Substitutions in a nanobody designed against a flea TRI1-like protein

The target was the TRI1-like protein of the cat flea, Ctenocephalides felis, or possibly one domain of it. The site was a surface formed mainly by helices and adjoining loops.

Target sequence: MGSRRHTRREAKSRTNSSTTLSEVLINEAKKKRAPRNSGIHKRYRLSPELAKLIGSNEPETRYNVVKLIWIQIKERKLQDPEDPAYIDCDEEFESVTGMVRLKGFTIMKYLNSHFWNR

Starting nanobody (VHH) sequence: EVQLVESGGGLVQPGGSLTLSCAASGSTSYIASMAWYRQAPGKKRELVAGIYVGIFTDYMDSVKGRFTISRDNAKNSVYLQMNSLRAEDTAVYYCAALDVSEYSKEYWGQGTLVTVSS

Backbone model:
Amino acid sequence: MGSRRHTRREAKSRTNSSTTLSEVLINEAKKKRAPRNSGIHKRYRLSPELAKLIGSNEPETRYNVVKLIWIQIKERKLQDPEDPAYIDCDEEFESVTGMVRLKGFTIMKYLNSHFWNR
Amino acid sequence: EVQLVESGGGLVQPGGSLTLSCAASGSTSYIASMAWYRQAPGKKRELVAGIYVGIFTDYMDSVKGRFTISRDNAKNSVYLQMNSLRAEDTAVYYCAALDVSEYSKEYWGQGTLVTVSS
């Protein structure tokens, strides 16, 4: 998986007075996190690009990352309206996934390299 | 390993209703998304309805307002309520599930036949 070069971007702290659906779902996911770091509860350090895309710099489980990704897909309206099984990636999604267009159901396979074990 | 078993297919008159069920068994804790696909004779398999990360649902245009996808996590099951059935809904319906493990496995059922005919 060496076709992509990471361009590191420093995530900046954000303060918002309004609460979006993304923020609500992120907070709920954090509340539900189990204390163990194994199996489905294992938290991964994320590449800077993925962390920026989902708006979280903290280690996250694969499930919560996929959830946050789908929040972004919906908020950005990236699904093809004529075939919602497919995602037409914008510039940021393309930089993370390496794809201009992909099947949303299997999006995790395009994110795997962004989950760092350390 | 995950197994998916569909049920509820059959012969129904136009305007009728059916409920399809799909029971997941095995290592289901990684299953993030489930969907119903269908394939009519001589046609490509197409997404009918999907439920992603327990939150978002999508439907193909021709079934919106007639079909409803739902998931029961306690029973590890997904359902497709099909109302106002039409002849063009005749197809083999497949349940699909996607895990969020590093392998990103797709699981498929064997299919259940729905025939809409007078």

The site combined the target's aromatic Tyr63, Trp70 and Phe105 with its aliphatic Val66, Ile71 and Met108 and basic residues such as Arg62, Lys67 and Lys74. Numbering ran sequentially along each chain and followed no antibody scheme. All structures and effects on binding were computed rather than measured. Each step made two substitutions in the parent, the best nanobody up to that point.

Step 1 changed Phe56 to Trp in CDR2 and Ala96 to Phe in CDR3. Phe56 had rested against target Trp70, Ile71 and Lys74, and Ala96 against target Phe105. The pair greatly impaired predicted binding. No reliable binding geometry emerged, possibly because one or both larger rings lacked room.

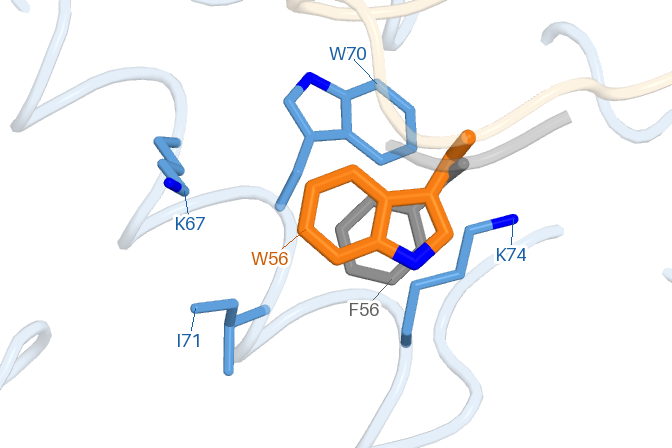
Phe56 to Trp is shown with target Lys67, Trp70, Ile71 and Lys74, the old side chain in gray, the new in orange and target residues in blue. Throughout, dashed lines are the polar contacts of just the one model drawn; the discussion ignores those that don't recur across predictions.

Step 2 combined Tyr30 to Ser in CDR1 with Phe56 to Val. Tyr30 had contacted target Gly39 and Ile40, hydrogen bonding to the latter's backbone, while Phe56 lay on the target's Trp70 helix. The modelled complex was destabilized. Ser30 only grazed target Ile40, Val56 no longer reached target Ile71, and binder Val100 lost target Met108. Reduced hydrophobic coverage may have been responsible.

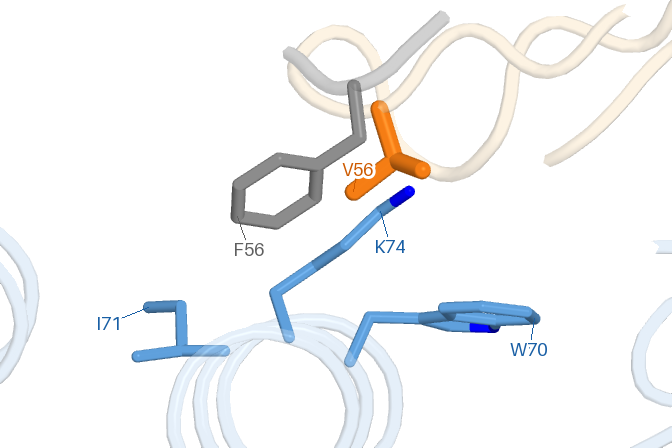
Phe56 to Val is shown with target Trp70, Ile71 and Lys74.

Step 3 changed Tyr30 to Gly, removing the ring beside target Gly39 and Ile40, and Met34 to Tyr, at a CDR1 position that scarcely reached target Phe105. Predicted affinity was higher, and this variant became the parent. Both new residues made only marginal contact, and CDR3 lost interactions with target Thr106, Lys109 and Asn112. The contacts did not explain the gain, although the Tyr30 ring was evidently dispensable here.

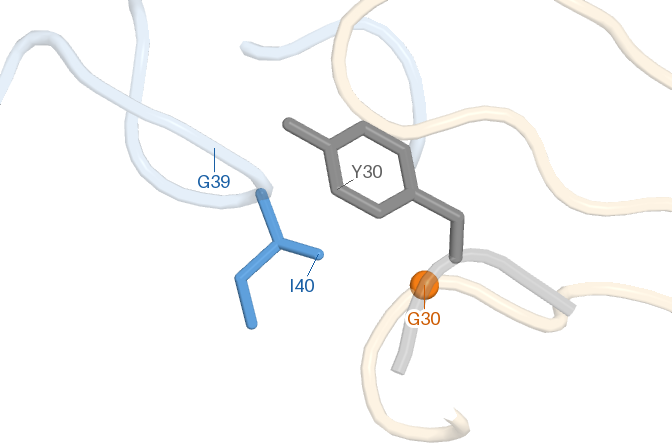
Tyr30 to Gly is shown with target Gly39 and Ile40.

Step 4 paired Tyr34 to Ile with Val100 to Phe in CDR3. Tyr34 had only brushed target Phe105, whereas Val100 sat against target Arg62 and Tyr63, its backbone hydrogen bonded to the arginine. Computed affinity declined sharply, and the nanobody could not be placed with confidence. A phenyl ring may have fitted poorly in a space suited to valine.

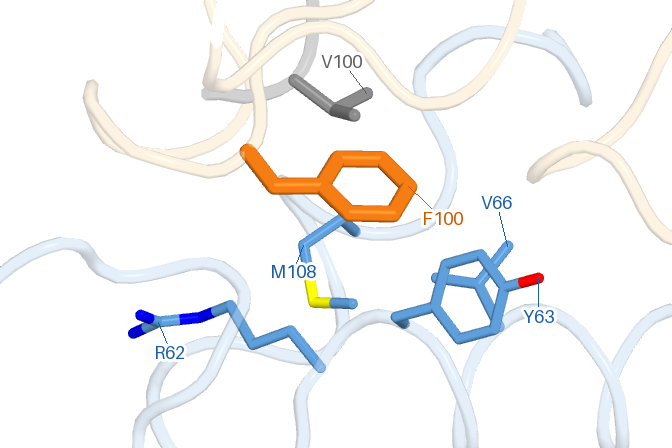
Val100 to Phe is shown with target Arg62, Tyr63, Val66 and Met108.

Step 5 introduced Asp58 to Trp in CDR2 and Val100 to Asp beside target Arg62 and Tyr63. Asp58 had made a salt bridge to the target's Lys74, a hydrogen bond to its Gln79 and contact with its Pro84. Predicted affinity weakened greatly, leaving no dependable pose. Losing the salt bridge and putting a charge in place of a hydrophobic contact were both plausible causes.

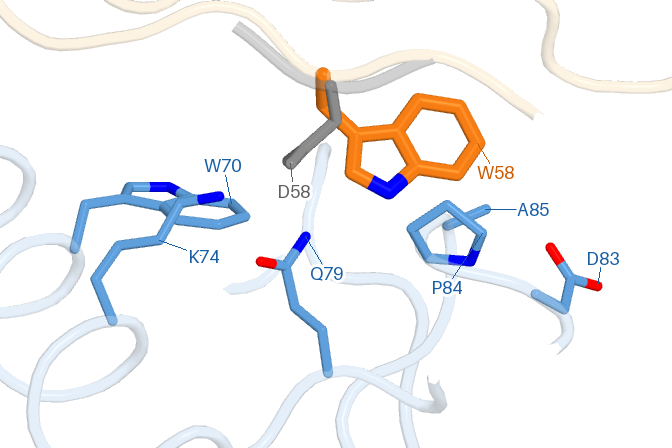
Asp58 to Trp is overlaid on the parent's pose near target Lys74, Gln79 and Pro84.

Step 6 changed Ser33 to Asn, in CDR1 against target Phe105, and Phe56 to Val, against target Trp70, Ile71 and Lys74. Together they impaired modelled binding. Asn33 gained a hydrogen bond to the backbone of target Phe105, but Val56 retained only Lys74, and binder Tyr52 and Val53 lost target Phe105 and Trp70, respectively. The lost aromatic packing probably outweighed the new bond.

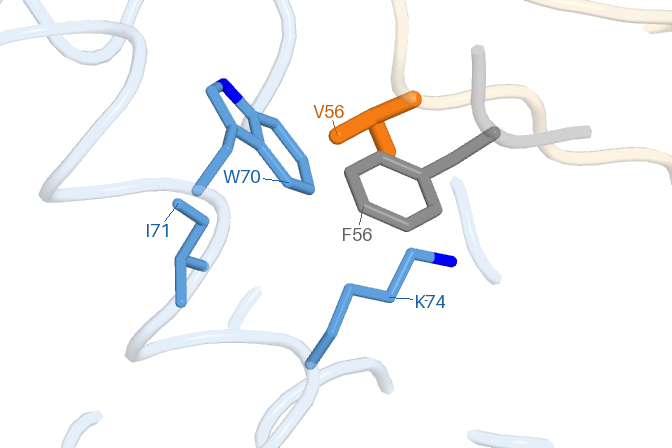
Phe56 to Val is shown beside target Trp70, Ile71 and Lys74.

Step 7 made two conservative substitutions, Val53 to Ile in CDR2 and Val100 to Ile. Val53 had touched target Val66, Lys67 and Trp70, and Val100 target Arg62 and Tyr63. The outcome was a less stable predicted complex. Ile53 exchanged target Trp70 for packing and a backbone hydrogen bond with Tyr63, while Ile100 reached target Met108 but lost its hydrogen bond to Arg62. Even one extra carbon at each position may have disturbed a close fit.

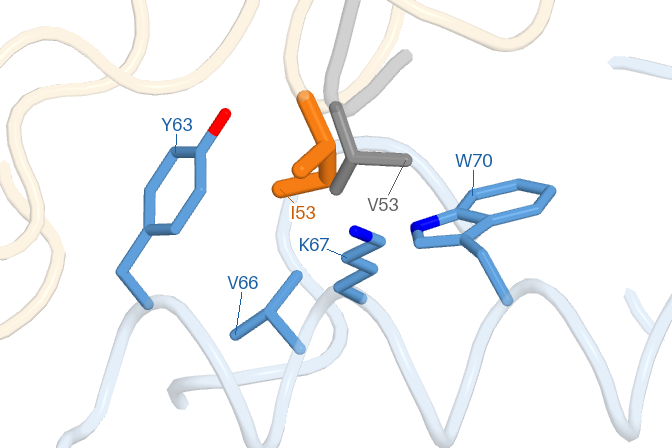
Val53 to Ile is shown with target Tyr63, Val66, Lys67 and Trp70.

Step 8 combined Ala32 to Tyr in CDR1 with Glu106 to Asn in CDR3. The old residues had contacted target Tyr63 and Thr106, respectively. Expected affinity was far lower than the parent's, and the binding geometry was uncertain. Tyrosine may have crowded target Tyr63, and losing an acid may have been unfavorable at this basic site.

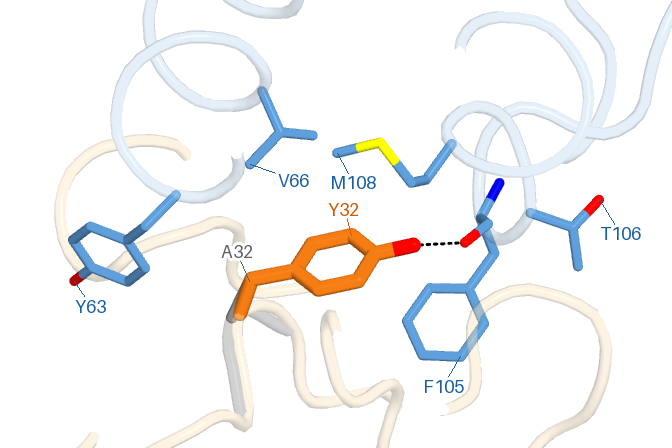
Ala32 to Tyr is shown with target Tyr63, Val66 and Phe105.

Step 9 changed Ala32 to Phe and, in CDR2, Gly54 to Arg. Ala32 had leaned on target Tyr63, which Gly54 hardly reached. Predicted affinity declined steeply, with no trustworthy pose. The nanobody may have needed a small residue at one or both positions to approach that tyrosine.

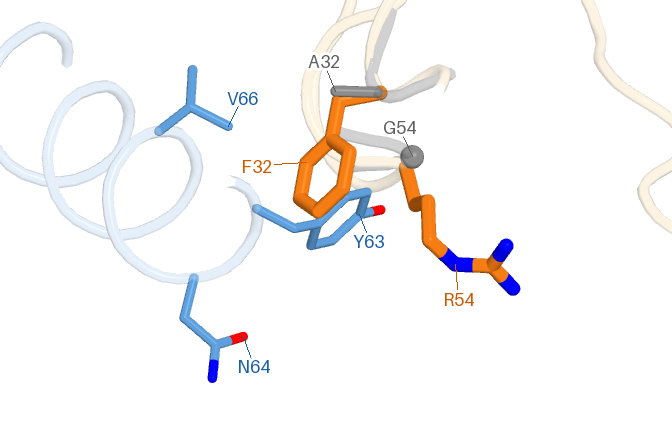
Ala32 to Phe and Gly54 to Arg are overlaid on the parent's pose near target Tyr63, Asn64 and Val66.

Step 10 changed Leu98 to Gly and Ser104 to Gly, removing CDR3 side chains at contacts with target Phe105 and Met108, respectively. The pair improved computed affinity and was carried forward. The glycines themselves made little contact, but binder Glu102 formed a salt bridge with target Arg62, Val100 reached target Val66, and framework Leu47 met target Pro84. A more pliable CDR3 may have let other residues settle more favorably.

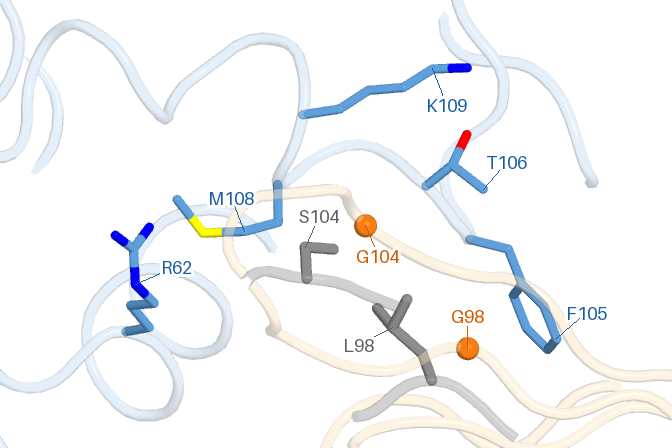
Leu98 to Gly and Ser104 to Gly are shown with target Arg62, Phe105 and Met108.

Step 11 paired Asp99 to Arg with Val100 to Asn. Asp99 had only skimmed target Phe105 and Met108, while Val100 lay against target Arg62, Tyr63 and Val66. Predicted binding was severely impaired, and no convincing complex emerged. Either the charge reversal near a basic surface or a polar amide at a hydrophobic contact could have been responsible.

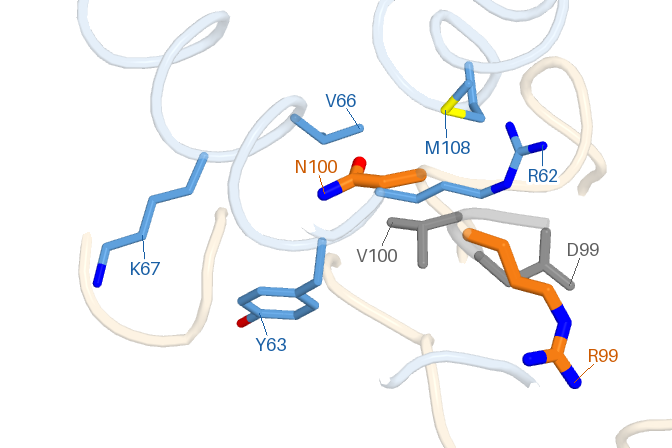
Asp99 to Arg and Val100 to Asn are overlaid on the parent's pose near target Arg62, Tyr63, Val66 and Met108.

Step 12 changed Val100 to Gln, at that same contact, and Glu102 to Tyr, replacing the salt-bridge partner of target Arg62. The modelled complex was strongly destabilized. Gln100 made only glancing contacts, while Tyr102 lay against target Arg62 and Asn112 and made a backbone hydrogen bond to the latter. These additions apparently could not replace the valine's packing and the charge pair.

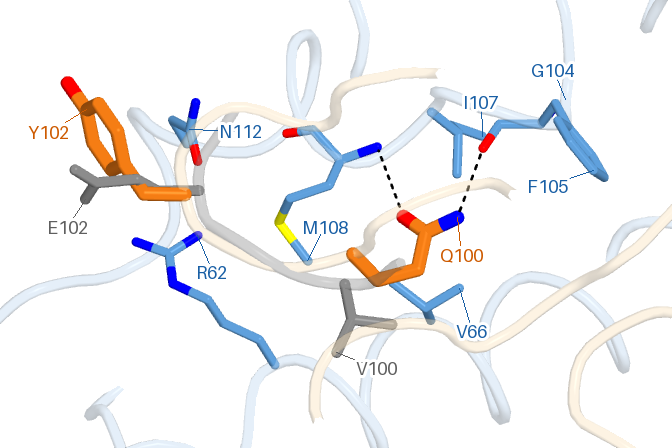
Val100 to Gln and Glu102 to Tyr are shown with target Arg62, Val66, Met108 and Asn112.

Step 13 introduced Tyr34 to Val and Gly104 to Asp. Tyr34 had lightly touched target Phe105, and Gly104 had grazed target Thr106, Met108 and Lys109. Predicted affinity was lower than the parent's. Val34 remained peripheral, while Asp104 contacted target Met108 and Lys109 and hydrogen bonded to Asn112. Binder Glu102 lost its salt bridge, however, suggesting that the new contacts came with a rearranged loop.

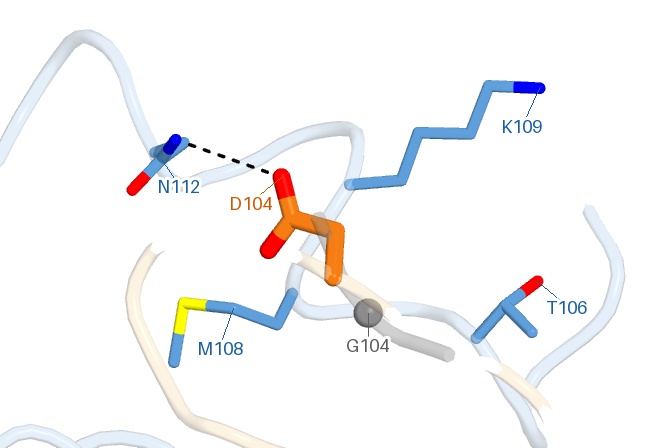
Gly104 to Asp is shown with target Thr106, Met108, Lys109 and Asn112.

Step 14 changed Ser33 to Leu and Ser101 to Trp. Ser33 had rested on target Phe105, whereas Ser101 in CDR3 scarcely reached target Arg62 and Met108. Computed affinity improved, and the variant became the parent. Leu33 spanned target Trp70 and Phe105, and Trp101 lay against target Gly39, Ile40 and Arg62. Binder Glu102 gave up its salt bridge and contacted target Asn112. Burial of more nonpolar surface probably helped, although neither substitution was tested alone.

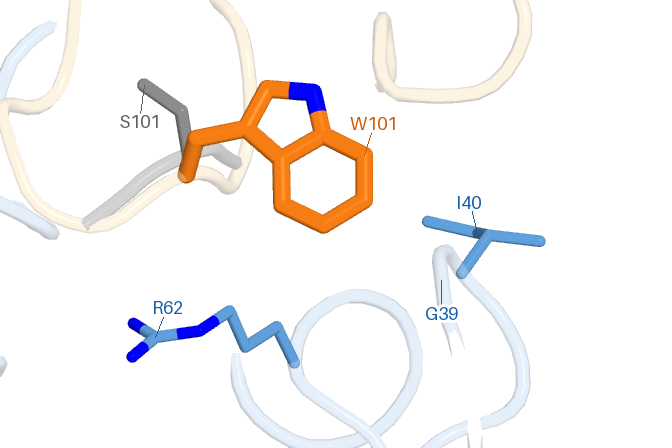
Ser101 to Trp is shown with target Gly39, Ile40 and Arg62.

Step 15 combined Glu102 to Thr with Gly104 to Thr. Glu102 had contacted target Asn112, and Gly104 had brushed target Phe105, Thr106, Met108 and Lys109. Predicted affinity weakened greatly. The nanobody shifted position, neither threonine made substantial contact, and framework Tyr37 lost target Ala85. Two beta-branched residues may have restricted CDR3 to a less suitable shape.

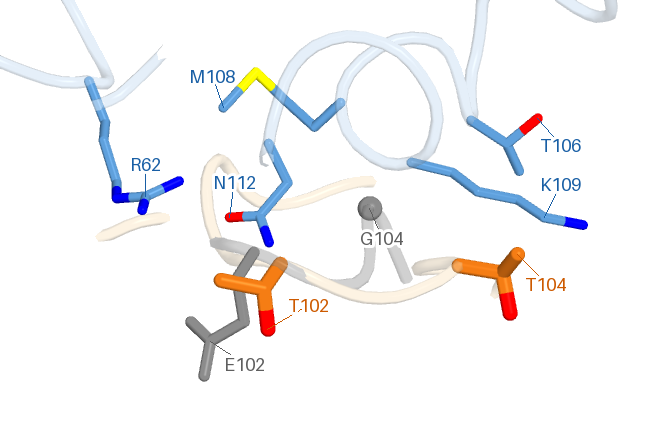
Glu102 to Thr and Gly104 to Thr are shown with target Thr106, Met108, Lys109 and Asn112.

Step 16 changed Val53 to Leu and Gly98 back to Leu. Val53 had nestled against target Val66, Lys67 and Trp70, while Gly98 hardly met target Phe105. Modelled binding was greatly impaired, with no reliable pose. The longer side chain may have crowded the target helix at position 53, or Leu98 may have hindered the fit of CDR3.

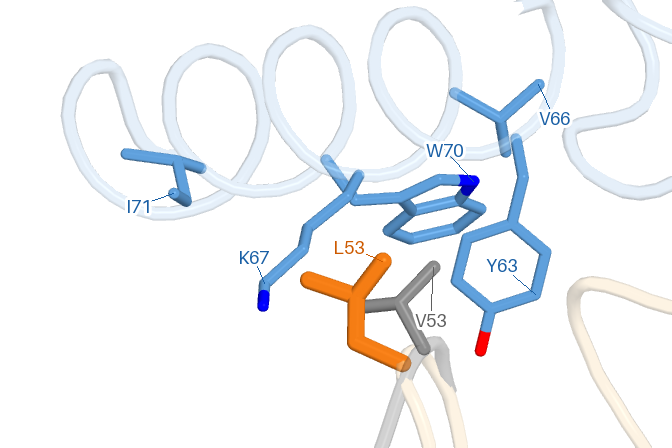
Val53 to Leu is overlaid on the parent's pose near target Val66, Lys67 and Trp70.

The best design came from step 14 and carried Tyr30 to Gly, Ser33 to Leu, Met34 to Tyr, Leu98 to Gly, Ser101 to Trp and Ser104 to Gly. Its interface was confidently modelled, and its predicted binding was far better than that of the starting nanobody.

Final sequence: EVQLVESGGGLVQPGGSLTLSCAASGSTSGIALYAWYRQAPGKKRELVAGIYVGIFTDYMDSVKGRFTISRDNAKNSVYLQMNSLRAEDTAVYYCAAGDVWEYGKEYWGQGTLVTVSS

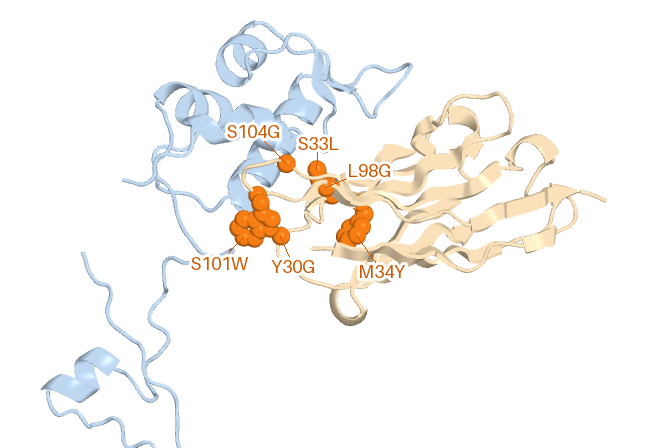
The final complex is shown with the target in pale blue, the binder in pale orange and side chains differing from the start as orange spheres.

Because substitutions came in pairs, preferences at single positions remained inferences. The predictions favored hydrophobic coverage of target Trp70 and Phe105 by binder Leu33, Tyr52 and Phe56, with acidic Asp58 engaging target Lys74 and Gln79. They also favored compact valines at binder positions 53 and 100 against the target helix bearing Tyr63 and Val66, a small Ala32 beside target Tyr63, and a large aromatic at position 101 reaching target Gly39, Ile40 and Arg62. Glycines suited CDR3 positions 98 and 104, and binder Glu106 ended in a salt bridge with target Lys103. The predictions argued against bulky residues at binder positions 32, 53, 54 and 96, polar or larger replacements for Val100, shrinking or enlarging Phe56, and removing the binder's acidic residues near this basic site.